# Antibody edits against a bdelloid ubiquitin-like domain

The surface this antibody covers is a patchwork of strands, short helices and loops, with arginines and glutamates set among small hydrophobic spots. It belongs to a ubiquitin-like domain-containing protein from Bdelloidea. All structures and binding effects described here are computed, and none is measured.

Target sequence: MSSKMHFLKLQIQYGGDVNELILSTNSSDPTVQELQQHIEKQLNIPTEVQRIMFKGQNLHEKPEGKLRRYGITNASLIRVVGRKQPIRR

Starting antibody Fv, heavy and light chains: VH: QVQLKESGPGLVAPSQSLSITCTVSGLSLINSEINWVRQPPGKGLEWLGMIASKGVKAYNSTLKSRLSISKDNSKSQIFLKMNSLQTIDDARYYCVRLNLLKDYFDYWGQGTLVTVSA VL: QAVVTQESALTTSPGETVTLTCRSSTGVAMDLYLTNWVQEKPDHLFTGLIGATSNRIPGVPARFSGSLIGDKAALTITGAQTEDEAIYFCALEYENDWVFGGGTKLTVL

Structure prediction before any mutation:
Amino acid sequence: MSSKMHFLKLQIQYGGDVNELILSTNSSDPTVQELQQHIEKQLNIPTEVQRIMFKGQNLHEKPEGKLRRYGITNASLIRVVGRKQPIRR
Amino acid sequence: QVQLKESGPGLVAPSQSLSITCTVSGLSLINSEINWVRQPPGKGLEWLGMIASKGVKAYNSTLKSRLSISKDNSKSQIFLKMNSLQTIDDARYYCVRLNLLKDYFDYWGQGTLVTVSA
Amino acid sequence: QAVVTQESALTTSPGETVTLTCRSSTGVAMDLYLTNWVQEKPDHLFTGLIGATSNRIPGVPARFSGSLIGDKAALTITGAQTEDEAIYFCALEYENDWVFGGGTKLTVL
């Protein structure tokens, strides 16, 4: 194979719920923006209103930031705040 | 330099609609969430709803059937409409900026007083 | 229904350290909120202080700090001044709503 999909399994805490999110990308070190897009698809929280925290670190301020720089690995628990939108038809 | 200014009708007859305009100057609305908040006389703050720069909206779940929020980006104006006003809606109405990157309410308007009176 | 609880009133003196607290009724740990603190002075003058629990807004005096203490968010004023006499609201986003606490009246004597 000339390219590989990479998978990062994360735990997304949203309010009182924890949801597994599988981040599939062409990169072994995905960006915050790629995480935001996956959160939007799975949880229906638009990227512009997502607030994302990991171990007290604000991720959403720098969407170009790489997740490994924050110490995010498989099974990391990431906290998300933001308004869900109604599911679109 | 940064200013949010509410402009409203002052008096509204019972059962009529309220329209308030928030005019924003000295601030780009990129990465901004503009919130509407009211304070009834002698009481605390009640959040009404919001609109973000790309048009994401939300409304107070107990009031949402009476509320509509919109904006005009070219004029840097945000609009609140509330239907079917009653005396319980007497309050000072504020527009407030949440910085969506830094997660703080950093700019508050002076508020506009609305009284519902026959 | 989320309820945000604050002390109704506190009294302090100039130079003293005072801590105001904020708790949600939701059972969600307070570190999962991005708690805001706002000051109200006469006449209806609102000033933001803190967001994201501990992020001080530019221009806010360094004596104001935000933190978590146990199961509560806290606003600490280190070396209170007479001009800090005000009402302090906390706010948090729960589900689809911003929810404000009832406010703490701080008296500085």
């Amino acid at each position: 194979m000339s390219s590989k999909m990479h998978f990062l399994k994360l735990q997304i805490q949203y309010g009182g719920d924890v949801n597994e999110l599988i981040l599939s990308t062409n990169s072994s070190d995905p960006t915050v923006q790629e995480l935001q897009q996956h959160i939007e698809k799975q949880l229906n929280i638009p990227t512009e209103v997502q607030r994302i925290m990991f171990k007290g670190q604000n991720l959403h301020e720098k969407p170009e930031g790489k997740l490994r720089r924050y110490g995010i690995t498989n099974a990391s628990l990431i906290r998300v705040v933001g308004r869900k939108q109604p599911i679109r038809r | 330099q940064v200013q949010l200014k509410e402009s409203g009708p002052g008096l509204v007859a019972p059962s009529q609609s309220l329209s308030i305009t928030c005019t924003v100057s000295g601030l780009s609305l990129i990465n901004s969430e503009i919130n509407w908040v009211r304070q009834p006389p002698g009481k605390g703050l009640e959040w009404l709803g919001m609109i973000a720069s790309k048009g994401v909206k939300a409304y107070n779940s107990t009031l949402k059937s009476r509320l509509s929020i919109s904006k005009d980006n070219s004029k840097s104006q945000i609009f609140l409409k509330m239907n079917s006003l009653q005396t319980i809606d007497d309050a000072r109405y504020y527009c407030v900026r949440l910085n969506l990157l830094k997660d703080y309410f950093d700019y508050w308007g002076q508020g506009t007083l609305v009284t519902v009176s026959a | 229904q989320a309820v945000v609880t604050q002390e109704s009133a506190l009294t302090t003196s100039p130079g003293e350290t005072v801590t105001l607290t904020c708790r949600s009724s939701t059972g969600v740990a307070m570190d999962l909120y991005l708690t805001n603190w706002v000051q109200e002075k006469p006449d209806h003058l609102f000033t933001g202080l803190i967001g994201a629990t501990s992020n001080r807004i530019p221009g806010v005096p360094a004596r104001f700090s935000g933190s978590l203490i146990g199961d509560k968010a806290a606003l600490t004023i280190t070396g209170a001044q007479t001009e800090d006499e005000a009402i302090y609201f906390c706010a948090l986003e729960y589900e689809n709503d911003w929810v404000f606490g009832g406010g703490t009246k701080l008296t500085v004597l």

Residues are numbered sequentially along each chain, not by an antibody convention. Each variant is compared with the parent sequence, meaning the best design so far.

## 1. Heavy-chain K57V

How would K57V change the predicted interaction with the target? It would weaken it. Lysine and valine both only graze target Q85 from this CDR-H2 position, so the contacts do not explain the decline. The parent sequence keeps K57.

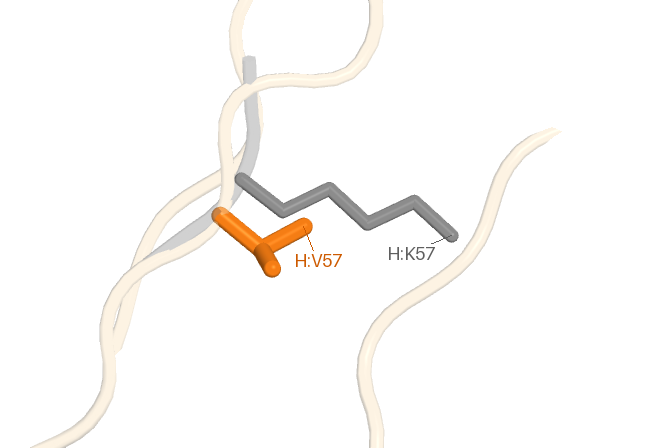
Heavy-chain K57V, with no target residue near enough to draw; close-ups show old side chains in gray, new ones in orange and target residues in blue. Throughout, dashed lines are the polar contacts of just the one model drawn; the text goes by what most predictions agree on, which may be fewer bonds.

## 2. Heavy-chain Y59H + L101P

Is the antibody expected to bind better or worse after Y59H + L101P? Worse. Neither residue at heavy-chain 59 makes steady target contact. In CDR-H3, L101 packs against target E61 and hydrogen-bonds through its backbone to target N58, whereas proline has only a backbone bond to target H60. Proline may distort the loop, but the edits are not tested separately. Both are dropped.

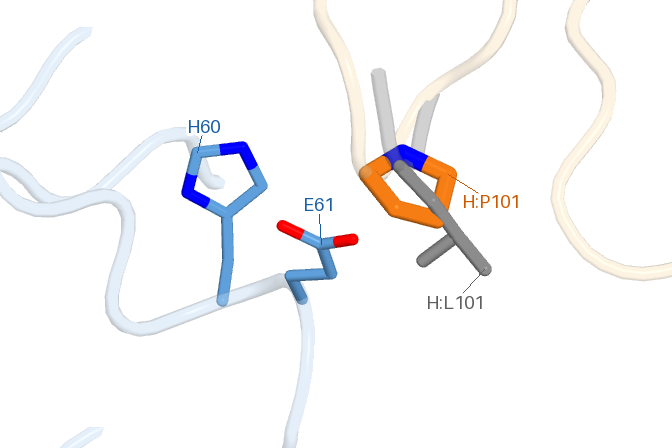
Heavy-chain L101P with target H60 and E61.

## 3. Light-chain L32V

Does L32V help, hurt or make no difference to predicted binding? It helps. In CDR-L1, leucine lies against target Q13 and R79, while the shorter valine reaches only Q13. Losing a contact offers no clear reason for the gain. L32V joins the parent sequence.

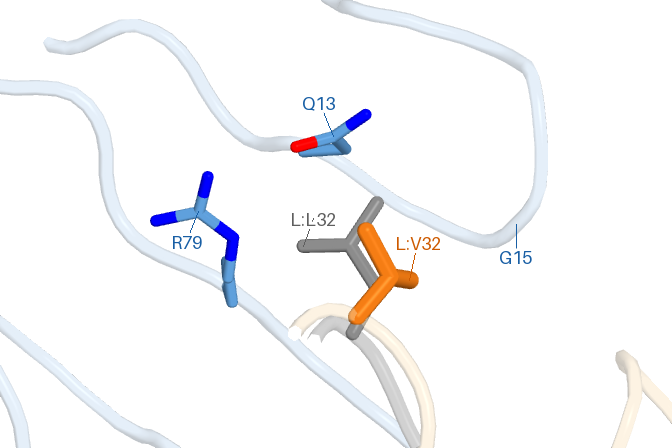
Light-chain L32V with target Q13, G15 and R79.

## 4. Heavy-chain A52I

What does A52I do to modelled binding? It weakens it greatly. The small CDR-H2 alanine rests against target E48, and with isoleucine no reliable complex emerges. A branched side chain probably crowds the loop where its backbone grips that glutamate. Alanine stays.

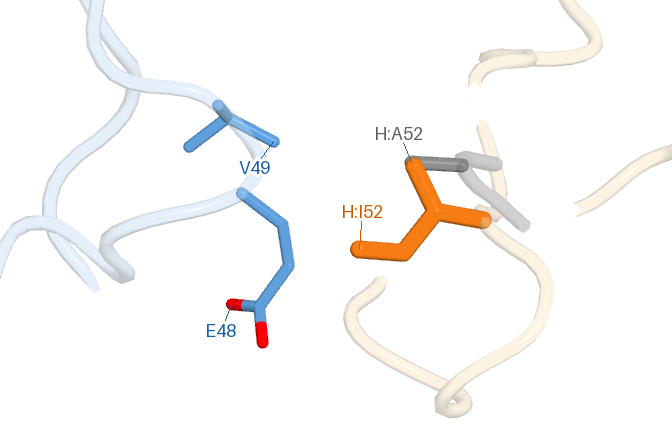
Heavy-chain A52I with target E48 and V49.

## 5. Heavy-chain L100W + light-chain D31W

How would L100W + D31W alter the computed interaction? They would weaken it severely. In the parent sequence, heavy-chain L100 packs against target R51 and makes a backbone hydrogen bond to target H60, while light-chain D31 brushes target R79. The variant cannot be placed on the target with confidence. Excess bulk is a plausible cause, though either tryptophan could be responsible, and neither is kept.

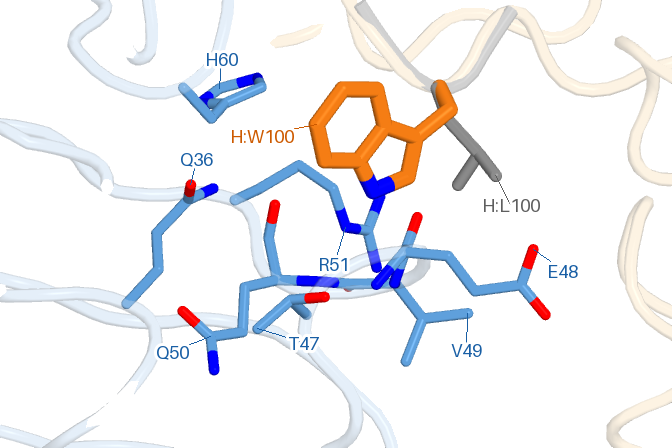
Heavy-chain L100W, laid onto the earlier design's pose, with target E48, V49, Q50, R51 and H60.

## 6. Light-chain E95V

Would predicted binding be better or worse after E95V? Worse. Both side chains sit in CDR-L3 at the fringe of target Y14, G82 and R83. Farther away, heavy-chain L100 and L101 lose their backbone hydrogen bonds to target H60 and N58, so the effect may be indirect. Glutamate remains.

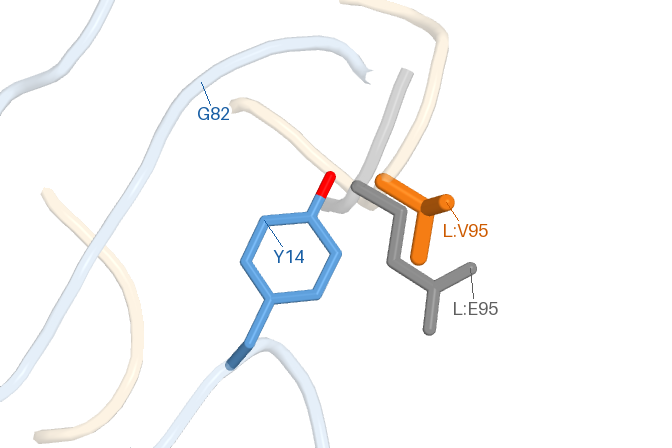
Light-chain E95V with target Y14 and G82.

## 7. Heavy-chain V56T + D103N

Is V56T + D103N helpful, harmful or neutral in the model? Helpful. Threonine keeps valine's packing against target P46, E48 and V49 and its backbone bond to E48, but leaves target Q85. Similar in shape to valine, it also carries a hydroxyl, which adds a hydrogen bond to E48.

In CDR-H3, D103 has a salt bridge to target R51 and a hydrogen bond to target H60, while the neutral asparagine simply hydrogen-bonds to R51. The gain cannot be assigned to either edit alone, and both are carried forward.

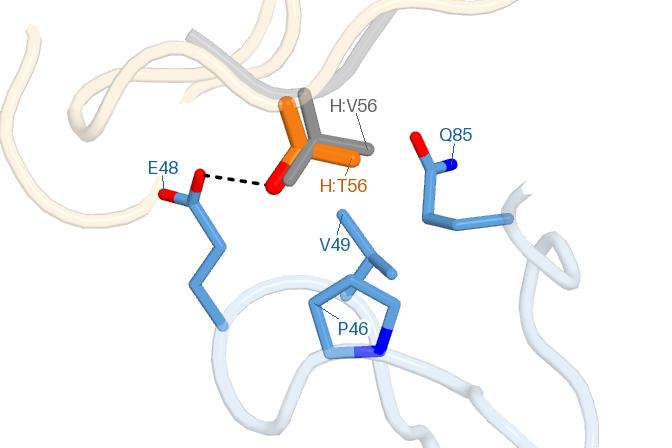
Heavy-chain V56T with target P46, E48, V49 and Q85.

## 8. Light-chain V32L

What does V32L do to predicted binding? Nothing notable. Valine and the restored leucine both lie against target Q13. Valine's earlier advantage does not reappear, so it may depend on the surrounding sequence. The parent sequence retains V32.

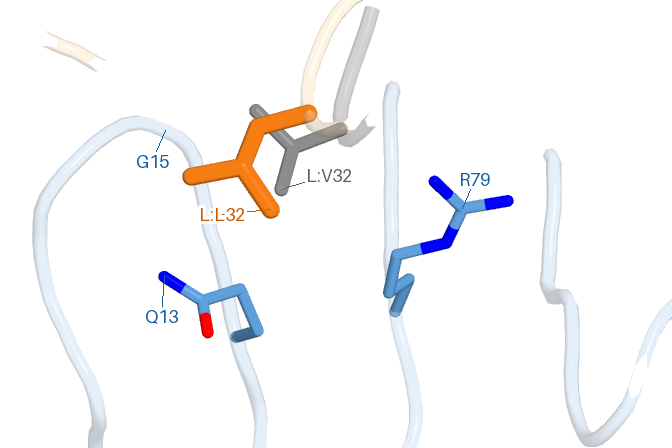
Light-chain V32L with target Q13, G15 and R79.

## 9. Heavy-chain L100F

How would L100F change the modelled interaction? It would weaken it sharply. Leucine fits against target V49 and R51, and phenylalanine spreads onto target E48, Q50 and H60 as well. Meanwhile, salt bridges from heavy-chain E33 to target R83 and from heavy-chain K102 to target E61 disappear. The ring seems to gain contact by displacing its neighbors, and leucine stays.

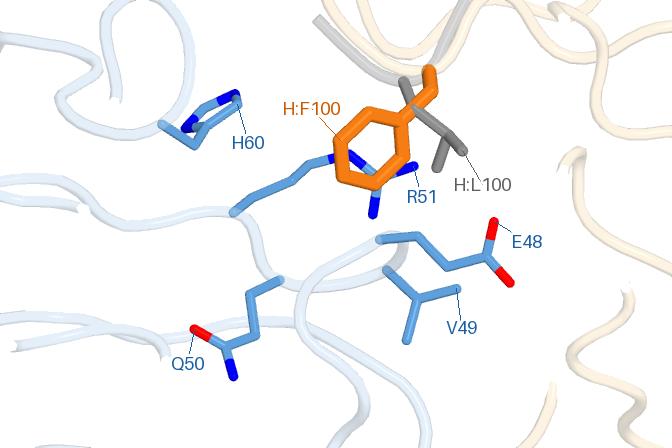
Heavy-chain L100F with target E48, V49, Q50, R51 and H60.

## 10. Light-chain L34Y

Should the antibody bind better or worse after L34Y? Neither, as the prediction is similar. This CDR-L1 leucine covers target R51, M53 and V81. Tyrosine gives up R51 but still covers the hydrophobic M53 and V81, which may be enough. The edit is not adopted.

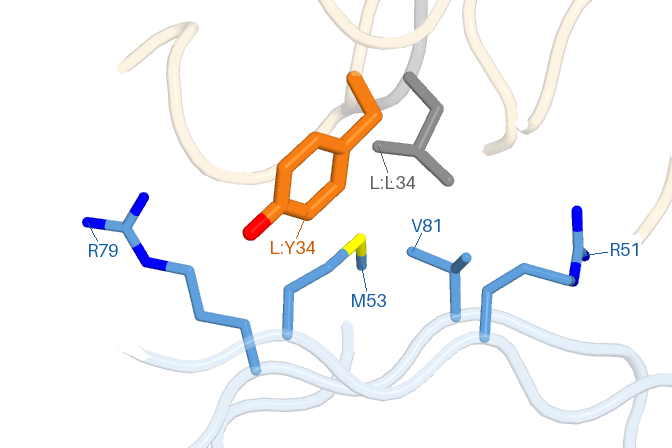
Light-chain L34Y with target R51, M53, R79 and V81.

## 11. Light-chain W98S

Does W98S help, hurt or leave computed binding unchanged? It helps greatly. Tryptophan hardly reaches target R83, whereas serine hydrogen-bonds to it. Elsewhere in CDR-L3, Y94 gains packing against target G15 and a hydrogen bond to the target G16 backbone, and E95 settles against target Y14. Removing the large ring probably lets the loop seat more closely. W98S enters the parent sequence.

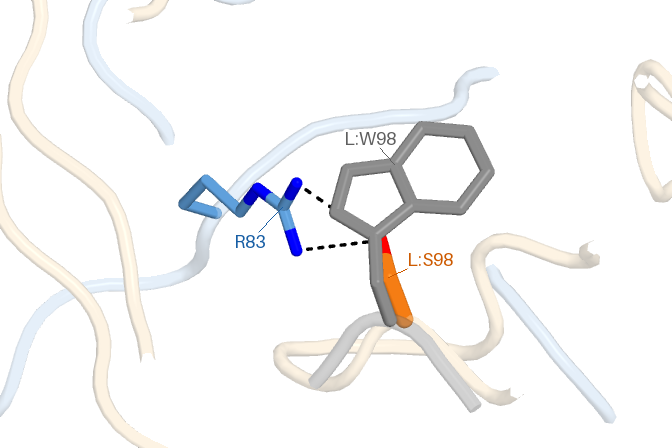
Light-chain W98S with target R83.

## 12. Heavy-chain L98W + light-chain E95H

What do L98W + E95H do to predicted binding? They weaken it substantially. At heavy-chain 98 in CDR-H3, either residue only skims target R51. Light-chain histidine removes a negative charge near target D17 but loses glutamate's packing and backbone bond to target Y14. The salt bridge from heavy-chain E33 to target R83 also breaks. The edits' separate effects are unknown, and both are discarded.

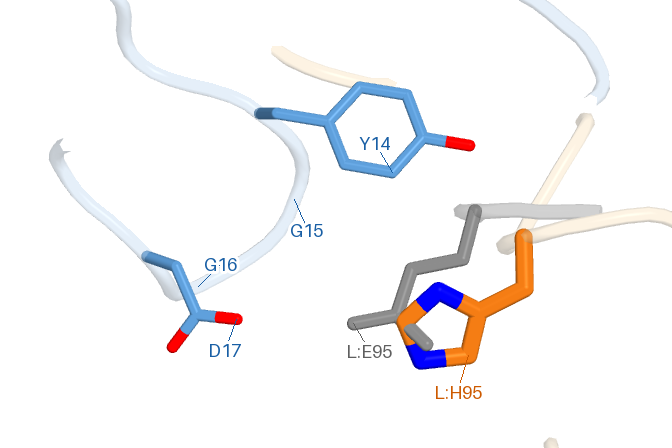
Light-chain E95H with target Y14, G15, G16 and D17.

## 13. Heavy-chain L98I

How would L98I affect the computed interaction? It would weaken it. Leucine's faint contact with target R51 vanishes, and light-chain D31 and V32 lose their hold on target R79. Leucine's shape may support the neighboring loops, which would also fit the tryptophan result. L98 is retained.

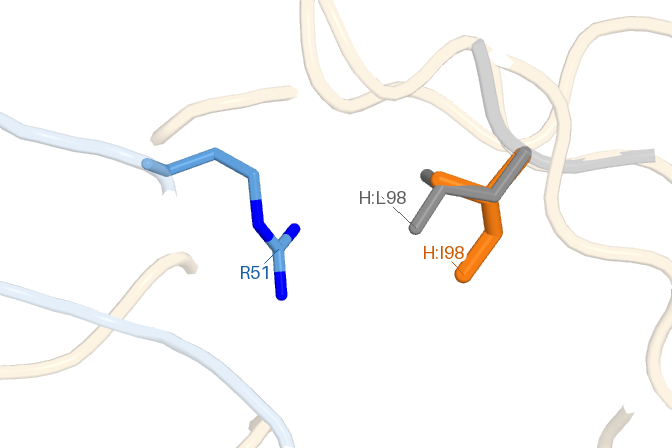
Heavy-chain L98I with target R51.

## 14. Heavy-chain L100H + light-chain N96D

Is binding predicted to be better or worse after L100H + N96D? Much worse. Histidine keeps leucine's packing against target V49 and R51 and adds hydrogen bonds to target E48, Q50 and R51. In CDR-L3, aspartate keeps asparagine's backbone bond to target R83 but loses its bonds to target Y14 and the K84 backbone. Heavy-chain E33 switches its salt bridge from target R83 to R51.

A ring at heavy-chain 100 may again be disruptive, although losing the asparagine amide could matter too. Neither edit is kept.

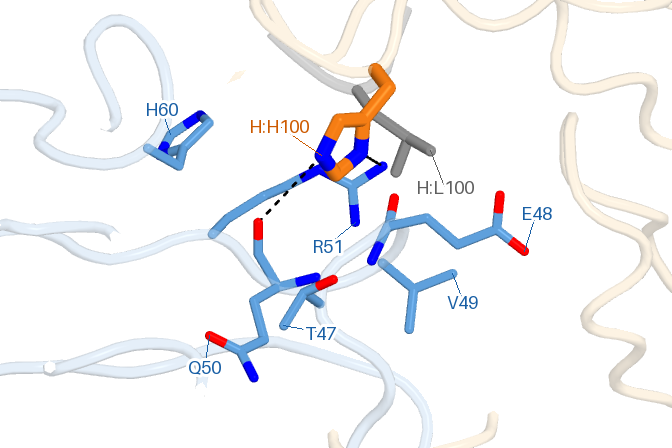
Heavy-chain L100H with target E48, V49, Q50, R51 and H60.

## 15. Light-chain D31E

Is D31E helpful, harmful or neutral for modelled binding? Neutral. The CDR-L1 aspartate forms a salt bridge with target R79, which the longer glutamate only brushes. That bridge appears dispensable here, but with no gain the parent sequence keeps D31.

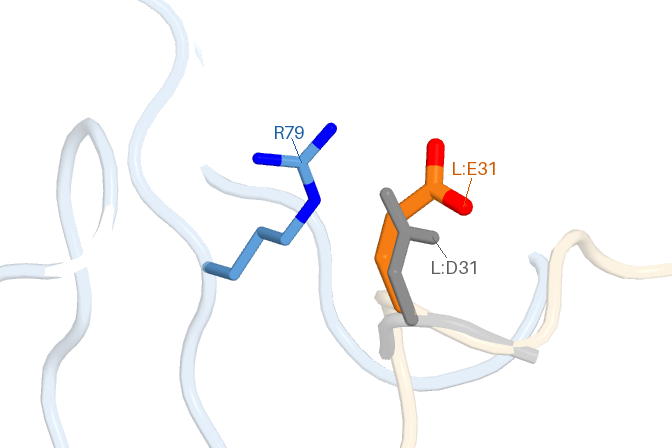
Light-chain D31E with target R79.

## 16. Light-chain L34I + E93S

What do L34I + E93S do to expected binding? They weaken it greatly. Isoleucine keeps leucine's contacts with target R51 and V81 but misses M53. In CDR-L3, E93 forms salt bridges with target R51 and R83 and lies against V81, while the short, uncharged serine has no stable contact. Losing that charge pairing is a likely cause, though the isoleucine may contribute. Both edits are dropped.

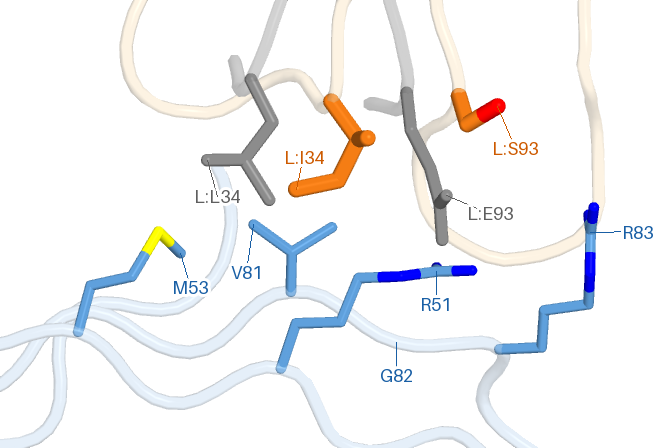
Light-chain L34I + E93S with target R51, M53, V81, G82 and R83.

## 17. Heavy-chain S53T + light-chain Y94S

How would S53T + Y94S change the predicted interaction? They would weaken it. Heavy-chain threonine preserves serine's backbone bond to target E48. Light-chain serine loses tyrosine's contacts with target G15 and G16, and nearby E95 and N96 lose bonds to target Y14 and K84. This suggests the ring helps seat CDR-L3, but the edit is not isolated. The parent sequence stands.

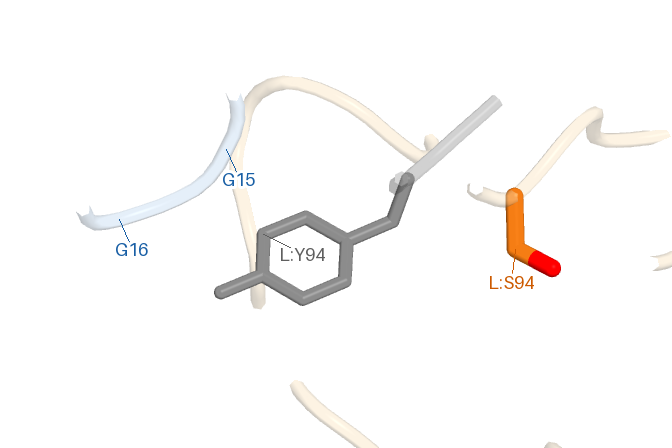
Light-chain Y94S with target G15 and G16.

## What this target wants from a binder

The best design is variant 11, combining heavy-chain V56T + D103N with light-chain L32V + W98S. It is predicted to bind far better than the starting antibody, with a confidently modelled interface.

Final sequence: VH: QVQLKESGPGLVAPSQSLSITCTVSGLSLINSEINWVRQPPGKGLEWLGMIASKGTKAYNSTLKSRLSISKDNSKSQIFLKMNSLQTIDDARYYCVRLNLLKNYFDYWGQGTLVTVSA VL: QAVVTQESALTTSPGETVTLTCRSSTGVAMDVYLTNWVQEKPDHLFTGLIGATSNRIPGVPARFSGSLIGDKAALTITGAQTEDEAIYFCALEYENDSVFGGGTKLTVL

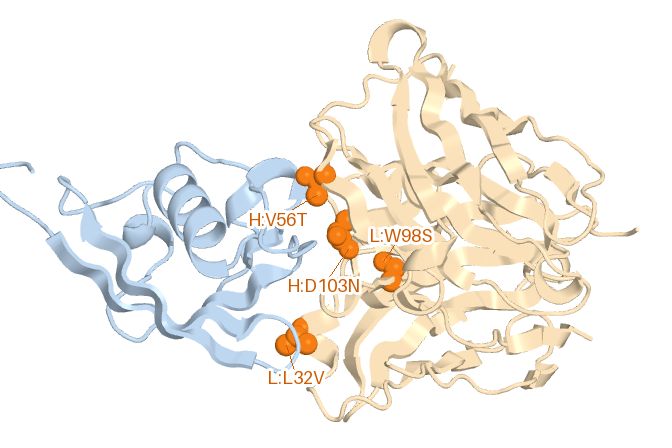
The whole final complex, with the target in pale blue, the antibody in pale orange and side chains that differ from the start as orange spheres.

Around target E48, the predictions favor a close-fitting CDR-H2, with a small alanine at heavy-chain 52 and backbone hydrogen bonds from 53 through 56. Threonine at 56 adds a polar contact, though its benefit is seen only together with heavy-chain N103.

At target R51 and R83, they favor acidic and small polar partners. Light-chain E93 bridges both arginines, heavy-chain E33 and light-chain S98 engage R83, and heavy-chain N103 meets R51. Heavy-chain K102 supplies the opposite charge for target E61.

For packing, the preferred design places heavy-chain L100 against target V49 and light-chain L34, where tyrosine is also tolerated, over target M53 and V81. Light-chain Y94, E95 and N96 hold the target's Y14 to G16 turn. Light-chain 31 and 32 accept conservative swaps.

The predictions argue against extra bulk at heavy-chain 52, rings at heavy-chain 100 and tryptophan at light-chain 98. They also discourage casual replacement of heavy-chain K57 and L98, whose side chains appear to matter despite scarcely meeting the target.